Substitutions in a nanobody designed against a YdhG-like protein

The starting design is a 122-residue nanobody that sits against strands and loops of a YdhG-like domain-containing protein, using its three CDR loops and part of its framework. Every structure and binding verdict here comes from computational prediction, not measurement. Residues are numbered sequentially along each chain, not by an antibody scheme.

Target: MADSRTNAENTAATDAEAQTFTEEERAAMRERAKEQRRSRRASKADGERDVLEKIAEMDEPDRSMAERIHAIIKESAPDLTPRTWYGMPAYAKNGSVVCFFQSAGKFKTRYATLGFNDSANLDDGTMWPTAYALKELTPADEERIRELVKKAVS

Starting nanobody: QVQLVESGGGVVQAGGSLRLSCAASGSNYKILAMAWYRQAPGNVRRLVAAILIGLNTRNYEDSVRGRFTISRDNAENTVSLQMNSLKPEDTAIYYCNVDSRNRALGPEGESWGQGTQVTVSS

Here is the predicted structure of the unmutated complex.
Amino acid sequence: MADSRTNAENTAATDAEAQTFTEEERAAMRERAKEQRRSRRASKADGERDVLEKIAEMDEPDRSMAERIHAIIKESAPDLTPRTWYGMPAYAKNGSVVCFFQSAGKFKTRYATLGFNDSANLDDGTMWPTAYALKELTPADEERIRELVKKAVS
Amino acid sequence: QVQLVESGGGVVQAGGSLRLSCAASGSNYKILAMAWYRQAPGNVRRLVAAILIGLNTRNYEDSVRGRFTISRDNAENTVSLQMNSLKPEDTAIYYCNVDSRNRALGPEGESWGQGTQVTVSS
């Protein structure tokens, strides 16, 4: 019998092996985790659903900004694959995250961030920005983001 | 390739504390993020806490915010999870996770540890 019981008494604090999940439980957990990874990688729609769920969890103004940025990226760089990345909306090419949206509320920062990883083709001379602080999105900000995303994937 | 070794799991009474540690080793990679995930039987593997290295920001699952603290050793590629005020629902296998730019170690550049079990008794 696998020792699936949680120890309710303090005397078991010295018997860590008696409190471990069984090998059958571990195997089932590993298989569930593989299925989870396979599903996210195999379906662009599943990745987008996961991203939209994370956006829906955000408070304003983060949620509205993330929704707009998601729409902009979907329109401007349709070959990017939406996925969650450490709890964030993210957008990947060939398995590498190109850009991501970091919620101010979830990350406890003064502002949200639109960030770009090294795979983003943003080179411009010898110095260029790779992260932008966001308080709100004006039409001018949205146009700037559209151009940045198009450049990042070029 | 990145190799991850977790430690610090065990059995503890509700209200107690544990500190998990994970050492990342290997060559020719740059780490983008370090994280802890957890999984209990019948559930999917879920993010507990993460550090984004470039922005030096942290994310926590809502159920652990204020109780758990993720930290990174400045001199080493070691990530730790201080878990305070533990509850029975925190019982799970905890996995260290690293995402690296090199992408040598998995389909999406993620590497996973073998897991360390935490059991919180009531």
């Amino acid at each position: 019998m696998a020792d699936s019981r949680t120890n309710a008494e303090n005397t078991a604090a010295t018997d860590a092996e008696a409190q471990t999940f069984t090998e059958e439980e571990r195997a089932a957990m590993r298989e569930r985790a593989k299925e989870q990874r396979r599903s996210r990688r195999a379906s662009k729609a599943d990745g987008e659903r996961d991203v939209l769920e994370k956006i829906a969890e955000m408070d304003e103004p983060d949620r509205s900004m993330a929704e707009r940025i998601h729409a902009i990226i979907k329109e401007s760089a349709p070959d990017l694959t939406p996925r969650t990345w450490y709890g964030m909306p993210a957008y990947a090419k060939n398995g590498s995250v190109v850009c991501f949206f970091q919620s101010a509320g979830k990350f406890k920062t003064r502002y949200a961030t639109l960030g770009f990883n090294d795979s983003a083709n943003l080179d411009d001379g010898t110095m260029w920005p790779t992260a932008y602080a966001l308080k709100e999105l004006t039409p001018a900000d949205e146009e700037r983001i559209r151009e940045l995303v198009k450049k990042a994937v070029s | 390739q990145v190799q991850l070794v977790e430690s610090g799991g065990g059995v503890v009474q509700a209200g107690g504390s544990l500190r998990l540690s994970c050492a990342a080793s290997g060559s020719n990679y740059k780490i983008l993020a370090m994280a802890w995930y957890r999984q209990a039987p019948g559930n999917v593997r879920r993010l507990v806490a993460a550090i984004l290295i470039g922005l030096n920001t942290r994310n926590y699952e809502d159920s652990v915010r204020g109780r758990f603290t993720i930290s990174r050793d400045n001199a080493e590629n070691t990530v730790s999870l201080q878990m305070n005020s533990l509850k029975p629902e925190d019982t799970a296998i905890y996995y260290c996770n690293v995402d690296s730019r090199n992408r040598a170690l998995g389909p999406e550049g993620e590497s996973w540890g073998q897991g360390t079990q935490v059991t919180v008794s009531s």

Binder residues Ala33, Ala35, Leu47, Ala50, Leu52, Asn97 and Asp99 surround target Tyr86, while binder Leu32 rests on target Trp85. CDR2 reaches target Met88, Phe100, Gln102 and Phe107, and the framework also meets the target's N-terminal region. Each step alters the current lead, the best design so far, and is judged against it. Substituted residues are always the binder's.

The first step is Asp99 to Ile in CDR3, where the aspartate hydrogen-bonds to target Trp85 and, through its backbone, to Tyr86. Predicted binding is greatly reduced, and no reliable pose emerges. A branched hydrocarbon may fit poorly so close to these rings.

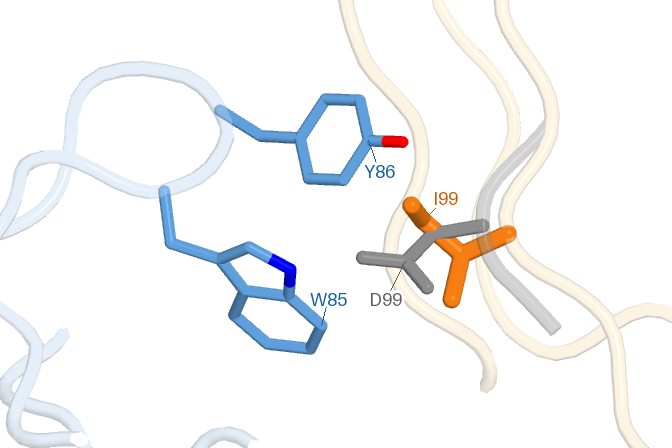
Asp99 to Ile beside target Trp85 and Tyr86, with the old side chain gray, the new one orange and target residues blue. Each close-up shows one of several predicted models, with close polar atoms joined by dashes; a bond that most other predictions lack is treated as absent in the text.

Glu110 to Phe replaces a CDR3 residue that forms a salt bridge with target Arg83. The variant is a much poorer predicted binder. Phenylalanine finds no steady partner, the pose shifts, and binder Leu32 leaves target Trp85. Losing the charge may have disturbed how the loop sits.

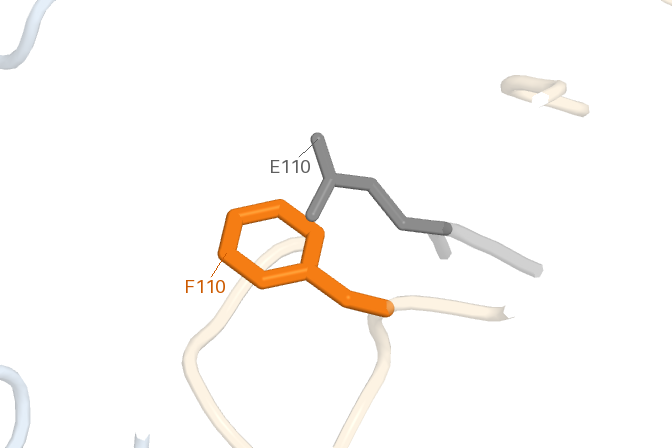
Glu110 to Phe, with no target residue near enough to draw.

Pro107 to Thr changes a CDR3 position with no steady target contact. The predicted effect is positive, and this becomes the current lead. Threonine makes no steady contact either, but neighboring Glu108 now lies against target Ser96 and hydrogen-bonds to the backbone of Val97. Removing proline's constraint probably lets the loop settle there.

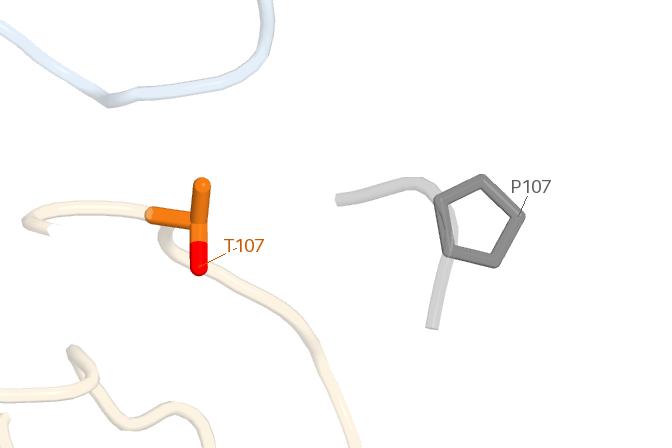
Pro107 to Thr, with no target residue near enough to draw.

Glu110 to Thr puts a small polar residue in place of target Arg83's salt-bridge partner. The modelled interface deteriorates. Again the new residue has no steady contact, and binder Leu32 loses target Trp85 as the pose moves. Neither neutral replacement seems to support the pose as glutamate does.

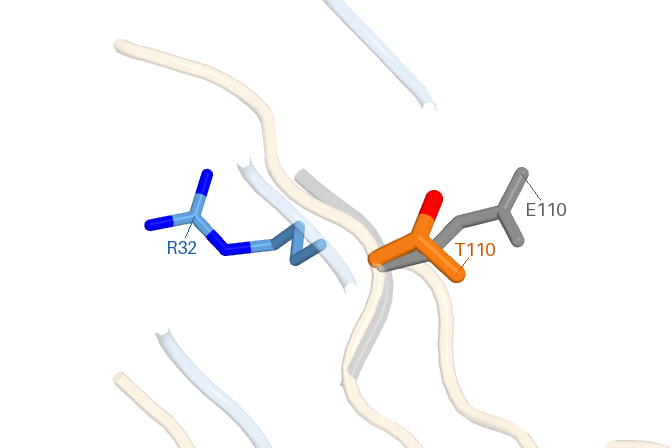
Glu110 to Thr near target Arg32.

In CDR2, Leu52 to Tyr alters a residue nestled among target Trp85, Tyr86, Met88 and Phe107. Predicted binding is reduced. In a shifted pose, tyrosine touches target Trp85 and Phe100 and hydrogen-bonds to Asn117, but gives up the other partners. This hydrophobic hollow probably suits a more compact side chain.

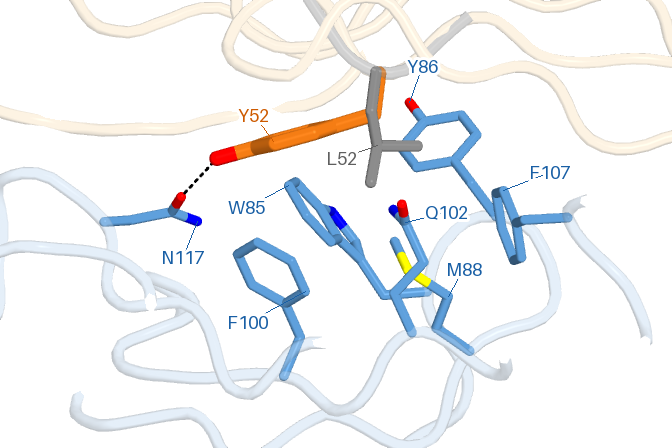
Leu52 to Tyr among target Trp85, Tyr86, Met88, Phe100, Phe107 and Asn117.

The next step combines Leu52 to Arg, Asn59 to Trp and Asn97 to Met. Leu52 fills that hollow, while Asn59 hydrogen-bonds to the backbone of target Tyr86 and Asn97 to the same residue. The predicted effect is strongly negative, with no dependable pose. Burying a charge and removing hydrogen bonds are both plausible causes, but cannot be separated here.

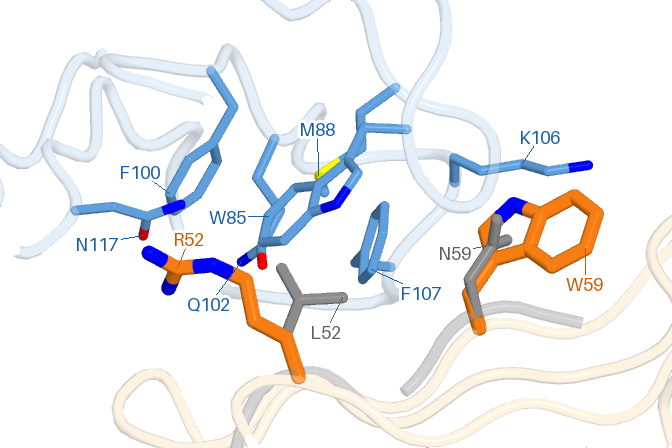
Leu52 to Arg and Asn59 to Trp near target Trp85, Met88, Phe100 and Phe107.

Thr57 to Arg lengthens a CDR2 residue that touches and hydrogen-bonds to target Gln102. The modelled interface deteriorates sharply. Arginine still bonds to Gln102 and also reaches target Thr113 and Thr109, yet the pose shifts and binder Leu32 leaves target Trp85. Accommodating the long chain may displace the rest of the binder.

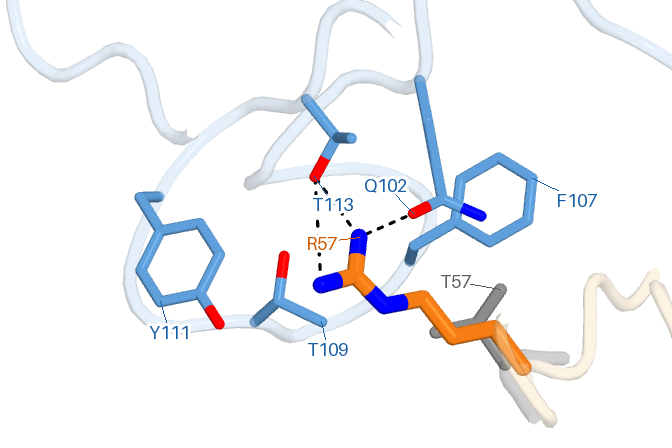
Thr57 to Arg near target Gln102, Thr109 and Thr113.

Gly106 to Trp adds a large ring where CDR3 only grazes target Ser96. This is a poorer predicted binder. Tryptophan meets target Asp118, but the binder moves, losing its Leu32 contact with target Trp85 and its Glu108 contact with target Ser96. The loop may need glycine's flexibility or small size.

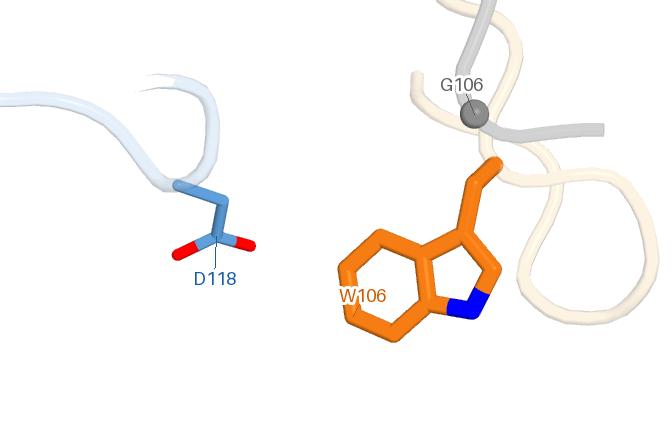
Gly106 to Trp beside target Asp118.

Ala33 to Tyr, Asn59 to Met and Asp99 to Asn come together, all at positions touching target Tyr86. Predicted binding is severely reduced, and the binder cannot be placed with confidence. Crowding at position 33 or the lost amide at 59 could be responsible, though no substitution is isolated.

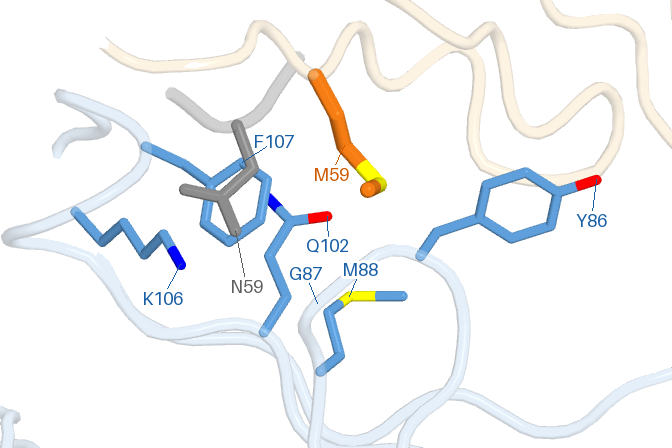
Asn59 to Met near target Tyr86, Lys106 and Phe107.

Ala33 to Ile and Ala35 to Asp change alanines lying against target Tyr86, while Leu55 to Tyr changes a contact with target Phe100 and Thr113. The predicted effect is heavily negative, again without a trustworthy pose. Added bulk and charge around Tyr86 may be to blame, although position 55 could also contribute.

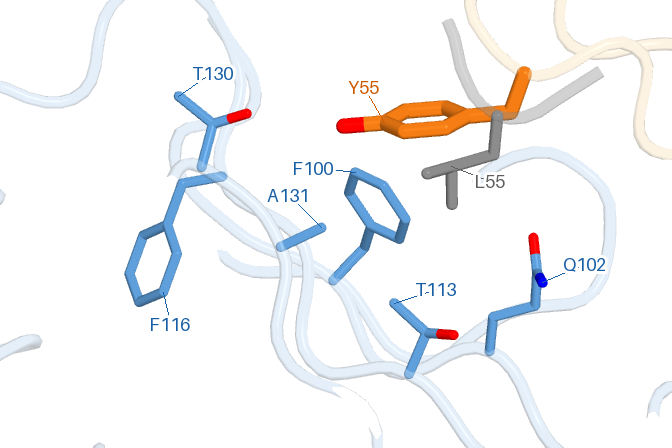
Leu55 to Tyr near target Phe100, Gln102 and Thr113.

Asn97 to Arg replaces the CDR3 amide that touches and hydrogen-bonds to target Tyr86. The result is a far poorer predicted binder. Arginine still touches the ring, but loses the hydrogen bond and approaches target Arg83, whose salt bridge with binder Glu110 disappears as the pose shifts. Repulsion between the positive charges is a likely contributor.

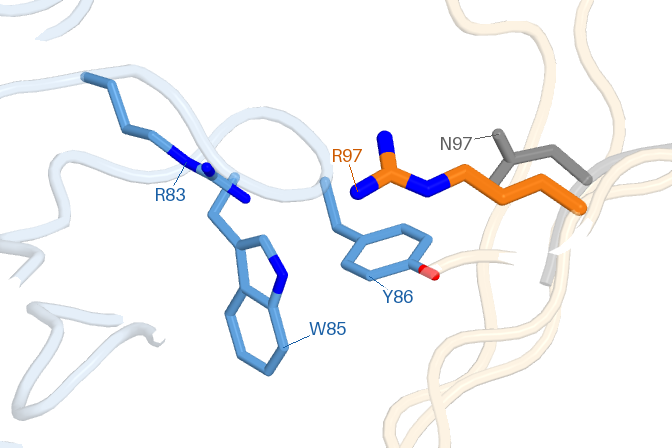
Asn97 to Arg near target Arg83, Trp85 and Tyr86.

Another step joins Thr57 to Asp, Asp99 to Ser and Glu108 to Arg. The old residues contact target Gln102, Trp85 and Tyr86, and Ser96 and Val97, respectively. The modelled interface deteriorates badly. The binder adopts a different pose, with its Arg108 pairing with target Glu24 and its Asp57 away from target Gln102. Changing several anchoring residues probably undoes the original arrangement.

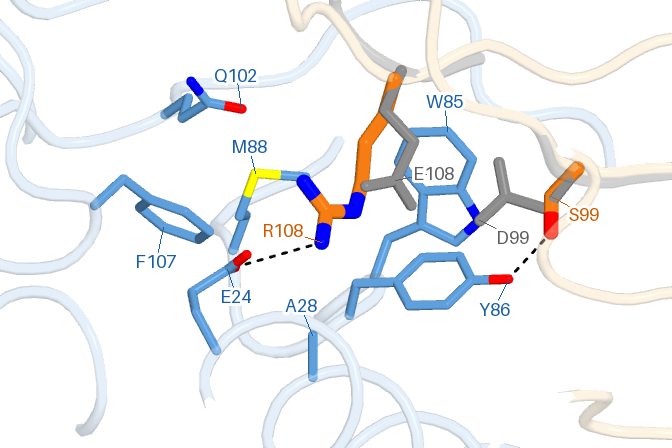
Glu108 to Arg and Asp99 to Ser near target Glu24, Trp85, Tyr86 and Met88.

Asn59 to Asp alters the CDR2 residue that touches target Phe107 and hydrogen-bonds to the backbone of Tyr86. Despite the similar shape, predicted binding is greatly reduced. Aspartate touches target Lys106 and Phe107, but the hydrogen bond vanishes, the pose shifts, and binder Asp62 loses its salt bridge with Lys106. The site probably needs a hydrogen-bond donor, which asparagine supplies and a carboxylate cannot.

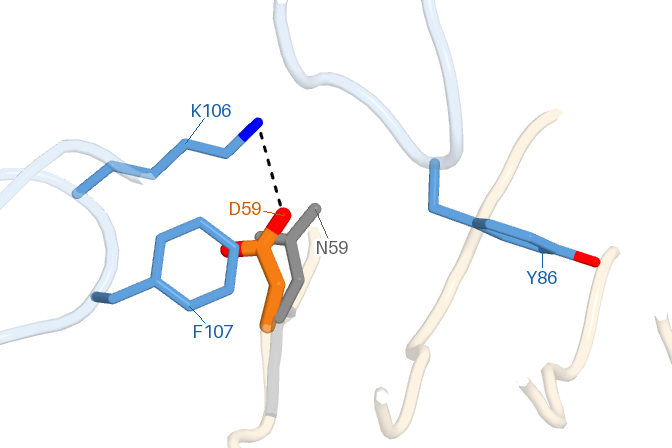
Asn59 to Asp near target Tyr86, Lys106 and Phe107.

Arg101 to Trp changes a CDR3 residue resting against target Asp118. Predicted binding is improved, giving a new current lead. Tryptophan covers target Asp118 and Ser119, and its broad face may fit this loop better. The pose shifts and binder Glu110 parts from target Arg83, so that salt bridge appears dispensable in this setting.

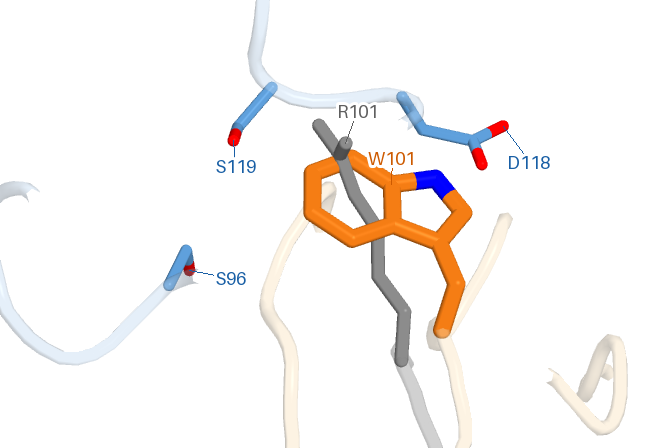
Arg101 to Trp near target Ser96, Asp118 and Ser119.

Next come Leu52 to Ile, Gly54 to Ser and Asp99 to Ala. Leu52 now touches target Trp85, Met88 and Phe107, Gly54 has no steady partner, and Asp99 bonds to target Trp85 and Tyr86. The modelled interface improves, and all three substitutions are carried forward. Isoleucine contacts target Tyr86, Met88, Phe100 and Phe107, while serine has no steady contact. Alanine lies against target Trp85 and Tyr86 and keeps the backbone hydrogen bond, and binder Glu108 now bonds to Trp85. Snugger packing may explain the gain, though no single substitution can take the credit.

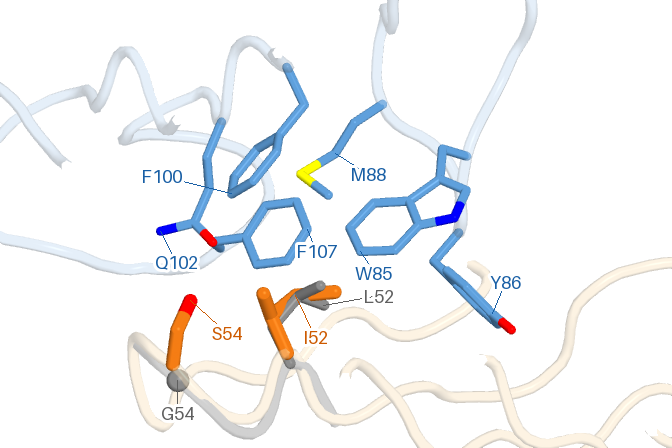
Leu52 to Ile and Gly54 to Ser near target Tyr86, Met88, Phe100 and Phe107.

Arg58 to Lys exchanges a CDR2 residue that just brushes target Phe107. Predicted binding is essentially unchanged, so the current lead stays. Lysine makes the same glancing contact, as might be expected of a conservative swap at the edge.

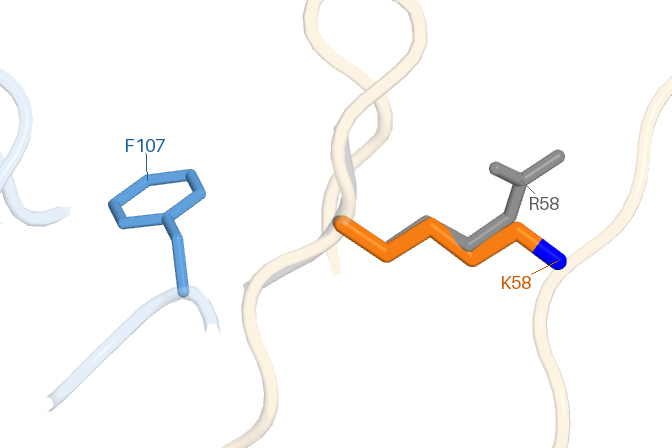
Arg58 to Lys beside target Phe107.

Leu55 to Asp, Val98 to Tyr and Thr107 to Ile follow. The leucine rests on target Phe100 and Thr113, while the others only skim target Tyr86 and Ser96, respectively. The predicted effect is strongly negative. The binder sits differently, and none of the new residues holds a steady contact. A charge facing Phe100 is one possible cause, but either CDR3 change could matter.

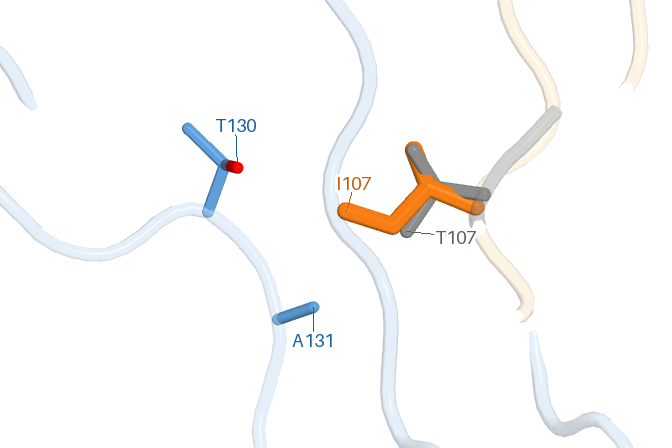
Thr107 to Ile near target Thr130 and Ala131.

Thr57 to Gly, Arg58 to Lys and Ala99 to Leu alter the contacts with target Gln102, Phe107, and the Trp85 and Tyr86 pair, respectively. This is a much poorer predicted binder. Glycine loses Gln102, and leucine touches both rings but loses the backbone hydrogen bond. The pose shifts, taking binder Leu32 and Ala33 off target Trp85. Since Lys58 alone is neutral, the other substitutions are the likelier causes.

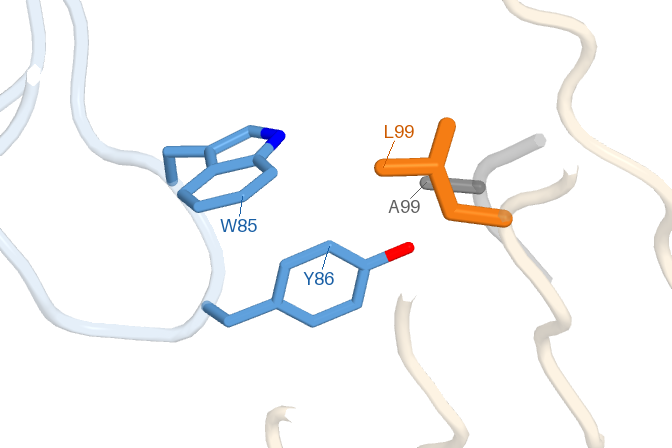
Ala99 to Leu beside target Trp85 and Tyr86.

The best design overall carries Leu52 to Ile, Gly54 to Ser, Asp99 to Ala, Arg101 to Trp and Pro107 to Thr. It is a far better predicted binder than the start, with a confidently modelled interface.

Final nanobody: QVQLVESGGGVVQAGGSLRLSCAASGSNYKILAMAWYRQAPGNVRRLVAAIIISLNTRNYEDSVRGRFTISRDNAENTVSLQMNSLKPEDTAIYYCNVASWNRALGTEGESWGQGTQVTVSS

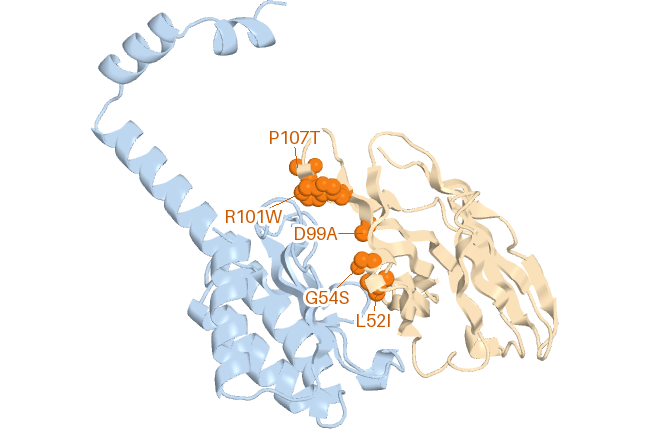
The whole final complex, with the target pale blue, the binder pale orange and side chains that differ from the start as orange spheres.

The predictions favor a binder fitted closely around target Trp85 and Tyr86, with small residues at binder positions 33, 35 and 99 and asparagines at 59 and 97 for hydrogen bonding. Binder Leu32 stays on target Trp85 in the best design and leaves it in many poorer ones. Aliphatic residues at 52 and 55 suit the patch around target Met88, Phe100 and Phe107, and a short polar residue at 57 suits target Gln102. In CDR3, the models favor tryptophan at 101 against target Asp118 and Ser119, glycine at 106, threonine over proline at 107, and retained glutamates at 108 and 110. Binder Lys30 and Asp62 add salt bridges to target Asp118 and Lys106. The predictions disfavor bulk around Tyr86, positive charge near target Arg83, a carboxylate at binder position 59, and large side chains that gain a local contact while moving the binder off Trp85.